Q: What are the target and the starting design?

A: The target is a plasmid stabilization system protein from unclassified Candidatus Peregrinibacteria, possibly just one domain of it. The binder is an antibody Fv, numbered sequentially along each chain. All structures and binding effects here are predicted by computation, not measured in a laboratory.

Target: MDKIQKFLLKLNTANRITLLEALNDVKALNLEKYDIKQLQGFRSIFRLRKGKIRIIFRKDGDIGTLLDISYRKDAYRK

Starting design: VH: EVQLVESGGGLVQPGGSLRLSCAASEFTLSNAKMSWVRQAPGKGLEWVSVIFEYDVTKYADSVKGRFTISRDSSKNTLYLQMNSLRAEDTAVYYCARHGLGRGLGYWGQGTLVTVSS VL: DIQMTQPPSPLFASVGDRVTITCRASQSILKFLAWYQQKPGKAPKLLIYKASNLQSGVPSRFSGSGSETEFTLTISSLQPDDFATYYCQQYFSPPLTFGQGTKVEIK

Predicted starting complex, target first:
């Protein structure tokens, strides 16, 4: 079971749609409706936040490449 | 070339059921975002349902609880199961593929569903 | 739900005219707006995505503009092939609602 599928199982229907829309928007670099920050020290790596969900991605020309996805709770364990 | 071909339309009585099929070629349907859109005779376009990656679905309120969007990866085919059909469900039904970050970039030619006594 | 409103149909025009079709959203959809062309008996065809981006294969006389709640489709010089019905659609969030359509007819 891949990481995205694991996160979907934790979410209600509305939040599943929200996550999948965000992943598709990252791939298309349609970032206008999200809380986006560039990671310090990286020119092309960004963090998207939506509720408790964090998506780390890299801009590769006209497309976004997913690097990581995590839940806010898991992020505090590190 | 991406192609979408709908089938399964026809005449059905109110309260009946019908399953529409949409066969896809030149892309893998199982990881695509797909919609059904309908158009009543002489009327505008109405979005019916969407299926995302991992088979997450959403429906228009007018069809919620009566229609089910699904797909079969082994047949590369999208389905719309329509139950408890009503006269107002009479329309040409299109399947369509969402472009990445875009609207509906690829459309089938449609299949007509007529709900009448 | 986000309602999409287009002006009453039909819009009468002649070949060579500059044609402008408007679309209004009931709440902000940023630039998540698509335009489609449909001819009788045919499936719709995507013209414009993200408010202003021309879909591959669409003639450059088509252009789109706007953001938030107000959008326009412009045909700079109407051609015989452009007599059709035009729909806007928001894809900001489901339900992915369409406008009611604007039919461009020969004057």
């Amino acid at each position: 079971m891949d990481k995205i599928q694991k996160f979907l199982l934790k979410l209600n229907t509305a939040n599943r749609i929200t996550l999948l829309e965000a992943l598709n928007d990252v791939k298309a670099l349609n970032l206008e409706k999200y809380d986006i920050k560039q990671l310090q020290g990286f020119r092309s790596i960004f963090r998207l936040r939506k509720g408790k969900i964090r998506i780390i991605f890299r801009k590769d020309g006209d497309i976004g490449t997913l690097l990581d996805i995590s839940y806010r709770k898991d992020a505090y364990r590190k | 070339e991406v192609q979408l071909v709908e089938s399964g339309g026809g005449l059905v009585q109110p309260g009946g059921s019908l399953r529409l099929s949409c066969a896809a070629s030149e892309f893998t349907l199982s990881n695509a975002k797909m919609s059904w859109v309908r158009q009543a005779p002489g009327k505008g376009l109405e979005w019916v349902s969407v299926i995302f990656e991992y088979d997450v679905t959403k429906y228009a309120d007018s069809v919620k609880g009566r229609f089910t969007i699904s797909r079969d990866s082994s047949k590369n085919t999208l389905y719309l199961q329509m139950n408890s059909l009503r006269a107002e469900d009479t329309a040409v039904y299109y399947c369509a593929r969402h472009g990445l970050g875009r609207g509906l970039g690829y459309w089938g030619q449609g299949t007509l569903v007529t709900v009448s006594s | 739900d986000i309602q999409m409103t287009q002006p009453p149909s039909p819009l009468f025009a002649s070949v060579g005219d500059r044609v402008t079709i408007t679309c209004r959203a009931s709440q902000s959809i940023l630039k998540f707006l698509a335009w489609y062309q449909q001819k009788p008996g045919k499936a719709p065809k995507l013209l414009i995505y993200k408010a202003s981006n021309l879909q591959s294969g669409v003639p450059s006389r088509f252009s789109g503009s706007g953001s938030e709640t107000e959008f326009t489709l412009t045909i700079s010089s109407l051609q015989p092939d452009d007599f059709a019905t035009y729909y806007c659609q928001q894809y900001f969030s489901p339900p992915l609602t369409f406008g009611q359509g604007t039919k461009v007819e020969i004057k």

Q: How does the antibody sit?

A: CDR-H2 lies against a helical surface: VH Phe52 covers target Ile17, Leu20 and Glu21, while VH Tyr54 meets target Ile4, Gln5 and Leu8 and hydrogen-bonds to Asp2. In CDR-H3, VH Leu100 rests on target Lys27 and Ala28. VL Leu30, Phe32, Lys50 and Phe92 gather around the target loop carrying Asn30, Glu32 and Lys33.

Q: What does VL Leu30Asp do in CDR-L1?

A: It brings a large predicted loss. Leucine lies against target Glu32 and Lys33, whereas the aspartate design has no reliable pose. Losing a nonpolar surface and putting negative charge near Glu32 may both hurt.

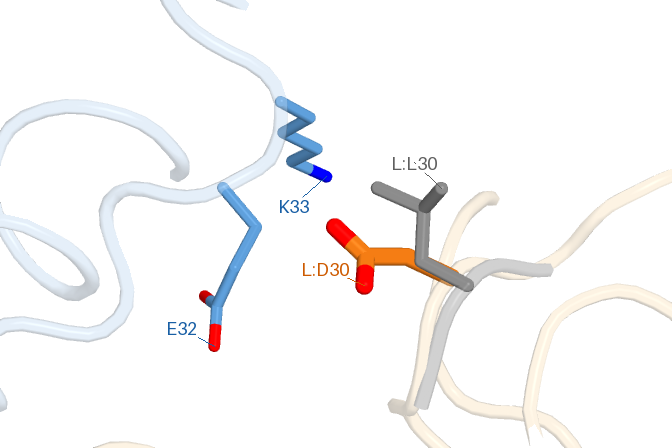
VL Leu30Asp overlaid on the earlier pose near target Glu32 and Lys33, with the old side chain gray, the new one orange and target residues blue. Here and below, any dashes link polar atoms that lie close in one sampled model; the text follows the consensus of the predictions, so the two can differ.

Q: What about VH Thr28Ser with VL Lys31Arg?

A: The pair gives a predicted gain and becomes the best design so far. Neither threonine nor serine at VH 28, in CDR-H1, holds a steady target contact. VL Arg31 just grazes target Glu32, where lysine had no stable contact. The charges suit each other, but so faint a contact explains little, and neither mutation can be credited alone.

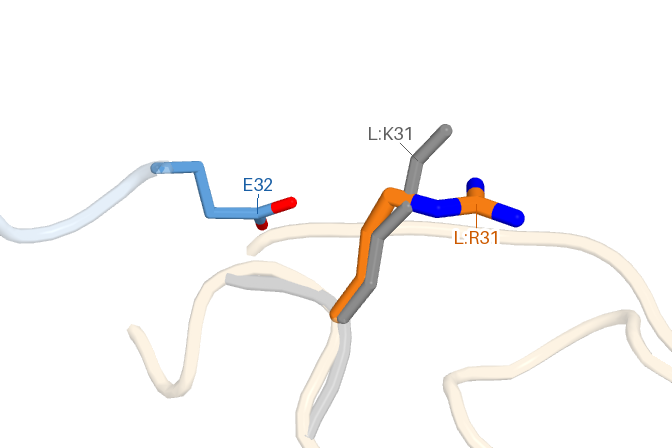
VL Lys31Arg beside target Glu32.

Q: Building on that, how do VH Leu100Tyr and Gly101Phe fare?

A: The predicted loss is large. In the best design so far, VH Leu100 fits against target Asn24, Lys27 and Ala28, and the VH Gly101 backbone hydrogen-bonds to target Asn30. With both rings, no dependable pose emerges. They may crowd the site, or CDR-H3 may need glycine's flexibility.

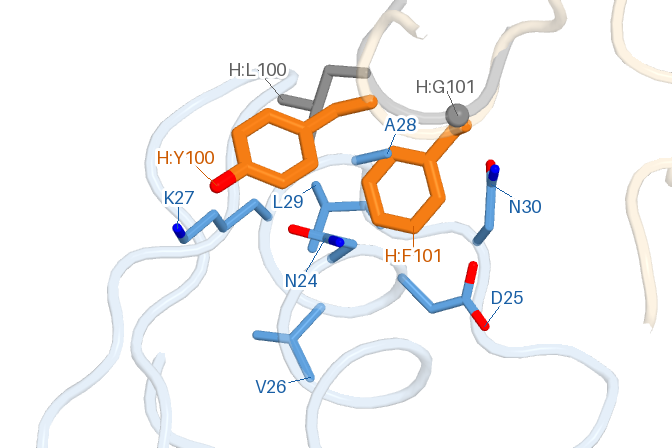
VH Leu100Tyr and Gly101Phe overlaid on the earlier pose, along target Asn24 to Asn30.

Q: And VH Tyr54Val together with VL Leu30Glu?

A: Together they cause a large predicted loss. VH Tyr54 had been touching target Ile4, Gln5, Leu8 and Leu20, and VL Leu30 the target's Glu32 and Lys33. The new pose is uncertain, and this pair cannot show which mutation is responsible.

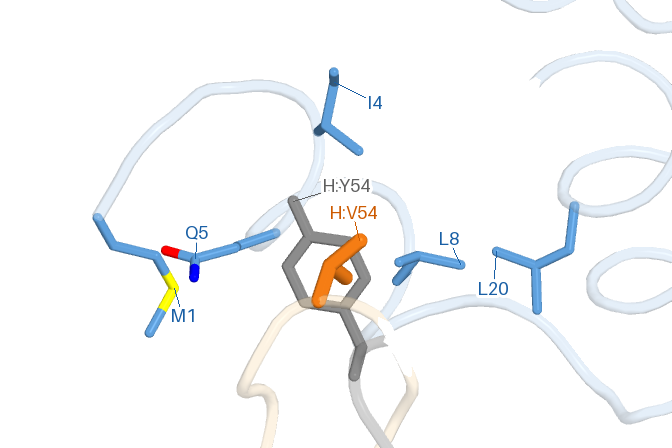
VH Tyr54Val near target Ile4, Gln5, Leu8 and Leu20.

Q: What happens with VH Tyr54Val alone?

A: It produces a large predicted loss by itself, again without a trustworthy pose. Valine is hydrophobic but short, and probably cannot span the patch from target Ile4 to Leu20 as tyrosine does.

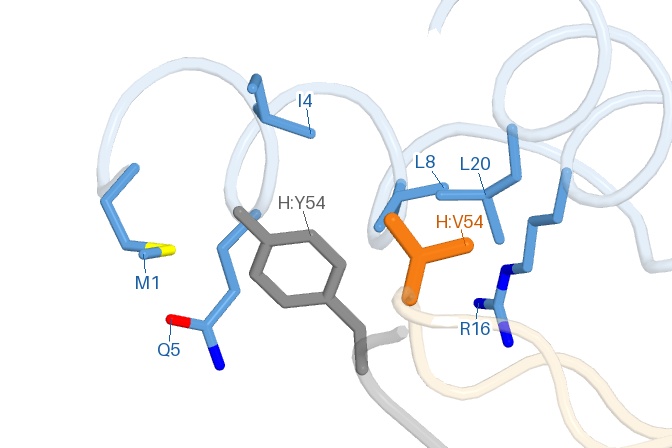
VH Tyr54Val overlaid on the earlier pose near target Ile4, Gln5, Leu8 and Leu20.

Q: How does VL Arg31Ser with VL Phe92Leu compare?

A: It shows a predicted loss. VL Ser31 forms backbone and side-chain hydrogen bonds with target Glu32, which arginine only brushed. In CDR-L3, VL Leu92 still touches target Lys33 but lacks phenylalanine's backbone hydrogen bond to it, and VL Pro94 leaves target Glu21. The new bonds apparently do not compensate, though either mutation could carry the cost.

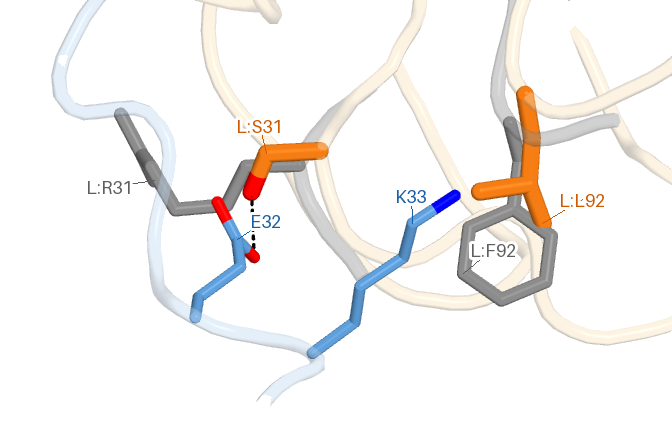
VL Phe92Leu and Arg31Ser beside target Glu32 and Lys33.

Q: What does VL Phe92Glu do?

A: A predicted loss follows. Glutamate keeps the packing and backbone hydrogen bond with target Lys33 and adds a salt bridge. Elsewhere, VH Tyr54 loses target Leu20, VH Leu100 loses target Asn24, and VL Pro94 loses target Glu21. An exposed salt bridge may be worth less than an aromatic ring lying along the lysine.

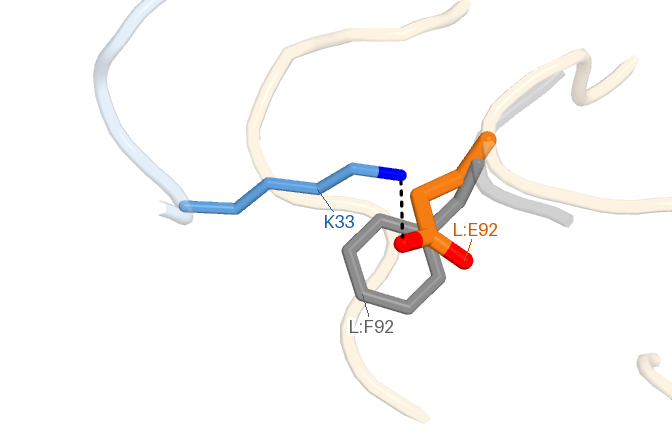
VL Phe92Glu beside target Lys33.

Q: How about VH Tyr54Trp?

A: That is a large predicted loss. Tyrosine's fit against target Ile4, Gln5, Leu8 and Leu20 gives way to an unsettled pose. Since valine also fares badly, the site seems to need a particular shape, which extra bulk does not supply.

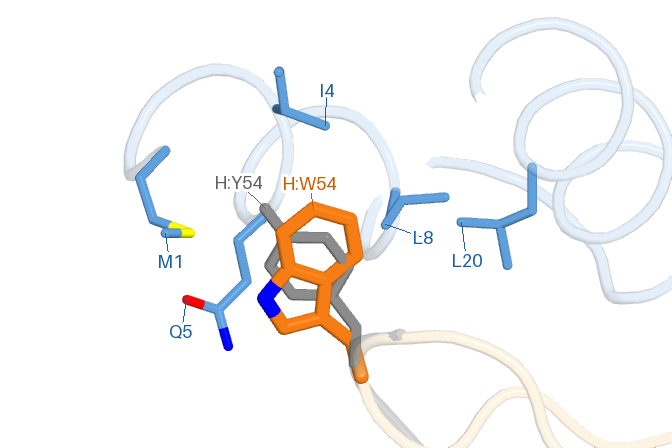
VH Tyr54Trp near target Ile4, Gln5, Leu8 and Leu20.

Q: And VL Phe32Trp, in CDR-L1?

A: The prediction is essentially unchanged, so phenylalanine stays. Both rings contact target Asn30 and Lys33, while tryptophan trades target Glu32 for Asp25. This position appears to have room for either aromatic.

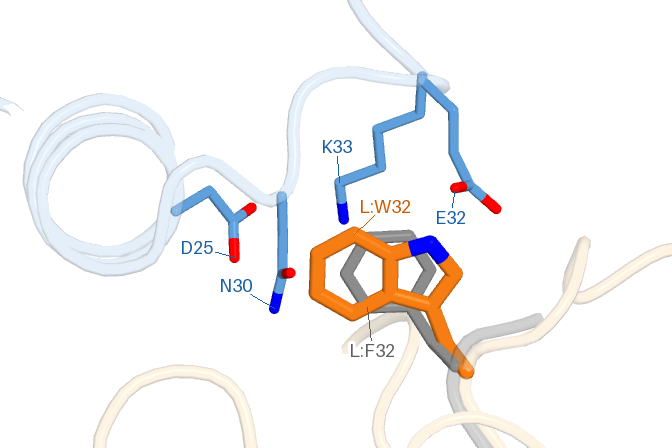
VL Phe32Trp among target Asp25, Asn30, Glu32 and Lys33.

Q: What comes of VH Leu100Glu?

A: The design takes a predicted loss. Glutamate only skims target Asn24, Lys27 and Ala28, where leucine sat snugly. VH Glu53 gains a salt bridge to target Lys27 and VL Phe32 reaches target Asp25, but VH Tyr54 loses target Leu20 and VL Pro94 loses target Glu21. Nonpolar packing seems to suit this spot better than charge.

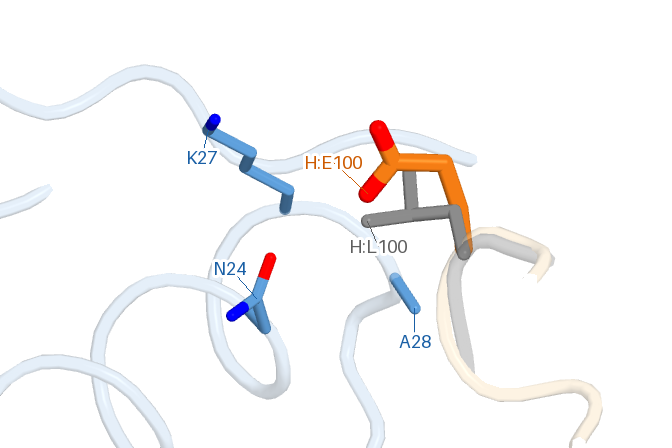
VH Leu100Glu beside target Asn24, Lys27 and Ala28.

Q: What if VH Phe52Tyr and VH Tyr54Phe come together?

A: The swap yields a predicted loss. Both rings keep their neighbors, VH Tyr52 adds a hydrogen bond to target Glu21, and VH Lys33 forms a salt bridge with that glutamate as VL Pro94 leaves it. These contacts do not explain the loss.

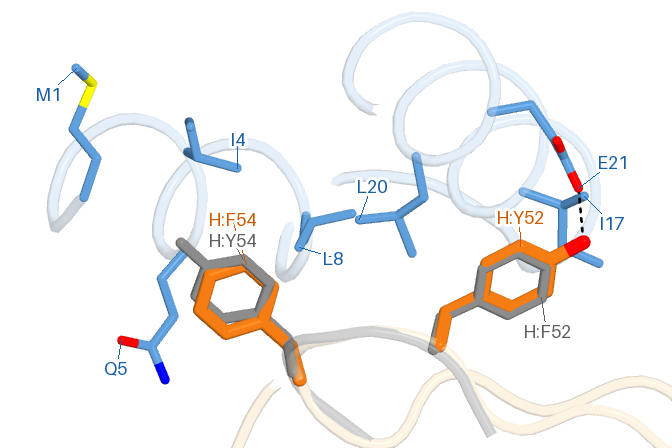
VH Tyr54Phe and Phe52Tyr near target Ile4, Leu8, Ile17, Leu20 and Glu21.

Q: And VH Phe52Asp with VH Glu53Leu?

A: Here the predicted loss is large, and no convincing pose remains. VH Phe52 had covered target Ile17, Leu20 and Glu21, while VH Glu53 lightly touched target Leu20 and Asn24. Aspartate would put charge against hydrophobic residues and near another acid, a plausible cause, though the leucine may contribute.

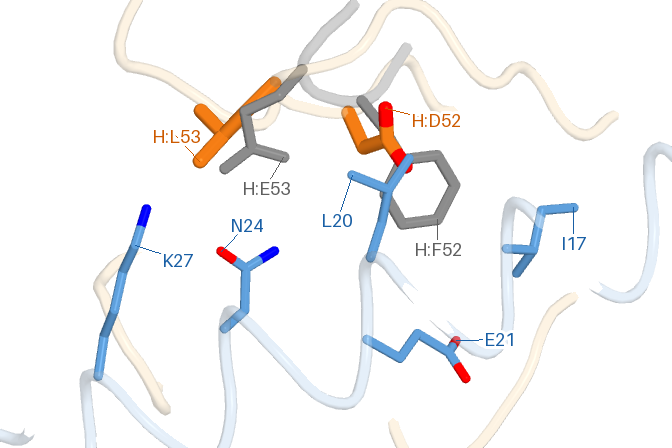
VH Phe52Asp and Glu53Leu overlaid on the earlier pose near target Ile17, Leu20, Glu21, Asn24 and Lys27.

Q: What does VH Phe52Tyr do alone?

A: It delivers a predicted gain and is now the best design so far. The ring still covers target Ile17, Leu20 and Glu21, and its hydroxyl hydrogen-bonds to Glu21. VH Lys33 again bridges to that glutamate, and VL Pro94 loses touch with it.

This points to VH Tyr54Phe as the cost in the earlier swap. VH Tyr54 hydrogen-bonds to target Asp2 in this design, so its hydroxyl probably matters too.

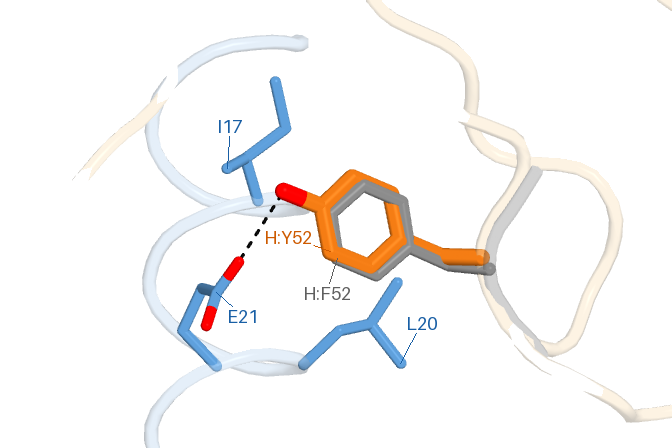
VH Phe52Tyr beside target Ile17, Leu20 and Glu21.

Q: From there, how do VH Tyr54Leu and VL Leu30Glu fare?

A: They bring a large predicted loss. The new design cannot be placed reliably, whereas VH Tyr54 had engaged target Asp2, Ile4, Gln5, Leu8 and Leu20, and VL Leu30 had touched target Glu32 and Lys33. This fits earlier results at both positions, without separating the two mutations.

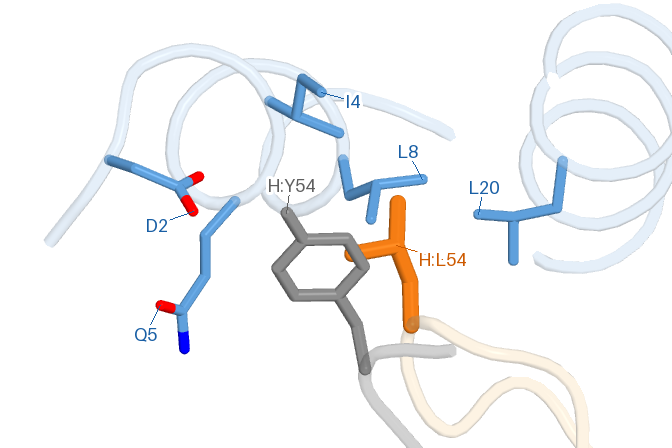
VH Tyr54Leu overlaid on the earlier pose near target Asp2, Ile4, Gln5, Leu8 and Leu20.

Q: What about VH Lys58Ala, in CDR-H2?

A: A predicted gain makes it the best design so far. Alanine touches target Ile17 just as lysine did. VH Val56 now reaches Ile17 too, and VH Glu53 settles against target Leu20 and forms a salt bridge with target Lys27, although VH Leu100 loses target Asn24. Removing a long, charged side chain beside a hydrophobic residue may let CDR-H2 seat more closely.

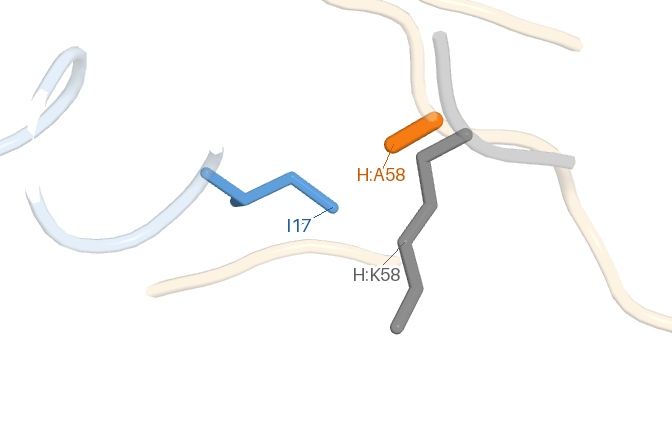
VH Lys58Ala beside target Ile17.

Q: Which design is best overall?

A: The one carrying VH Thr28Ser, Phe52Tyr and Lys58Ala with VL Lys31Arg. It shows a large predicted gain over the start, and its interface is modelled with confidence.

Final design: VH: EVQLVESGGGLVQPGGSLRLSCAASEFSLSNAKMSWVRQAPGKGLEWVSVIYEYDVTAYADSVKGRFTISRDSSKNTLYLQMNSLRAEDTAVYYCARHGLGRGLGYWGQGTLVTVSS VL: DIQMTQPPSPLFASVGDRVTITCRASQSILRFLAWYQQKPGKAPKLLIYKASNLQSGVPSRFSGSGSETEFTLTISSLQPDDFATYYCQQYFSPPLTFGQGTKVEIK

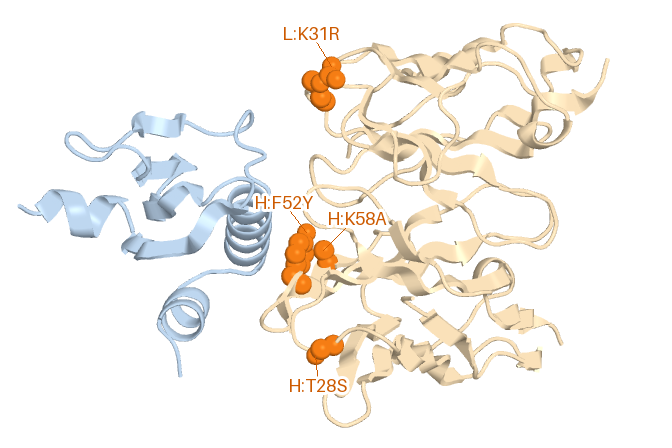
The whole final complex, with the target pale blue, the binder pale orange and side chains that differ from the start as orange spheres.

Q: What does this target want from a binder?

A: On the helical surface, the predictions favor rings that combine nonpolar packing with a hydrogen bond. VH Tyr52 covers target Ile17 and Leu20 and bonds to Glu21, supported by VH Lys33. VH Tyr54 lies on target Ile4 and Leu8 and bonds to Asp2. Nearby, they favor small alanine over lysine at VH 58, and leucine at VH 100 against target Lys27 and Ala28.

Around the target's Asn30, Glu32 and Lys33, they favor VL Leu30, phenylalanine or tryptophan at VL 32, and VL Phe92. The final design also keeps hydrogen bonds to target Asn30 from the VH Gly101 backbone and from VL Lys50, which pairs with target Glu32 as well.

The predictions argue against replacing VH Tyr54, putting rings at both VH 100 and 101, or introducing acids at VL 30, VL 92 or VH 100, even with a target lysine close by. Added polar contacts seem to help most when the existing packing is preserved.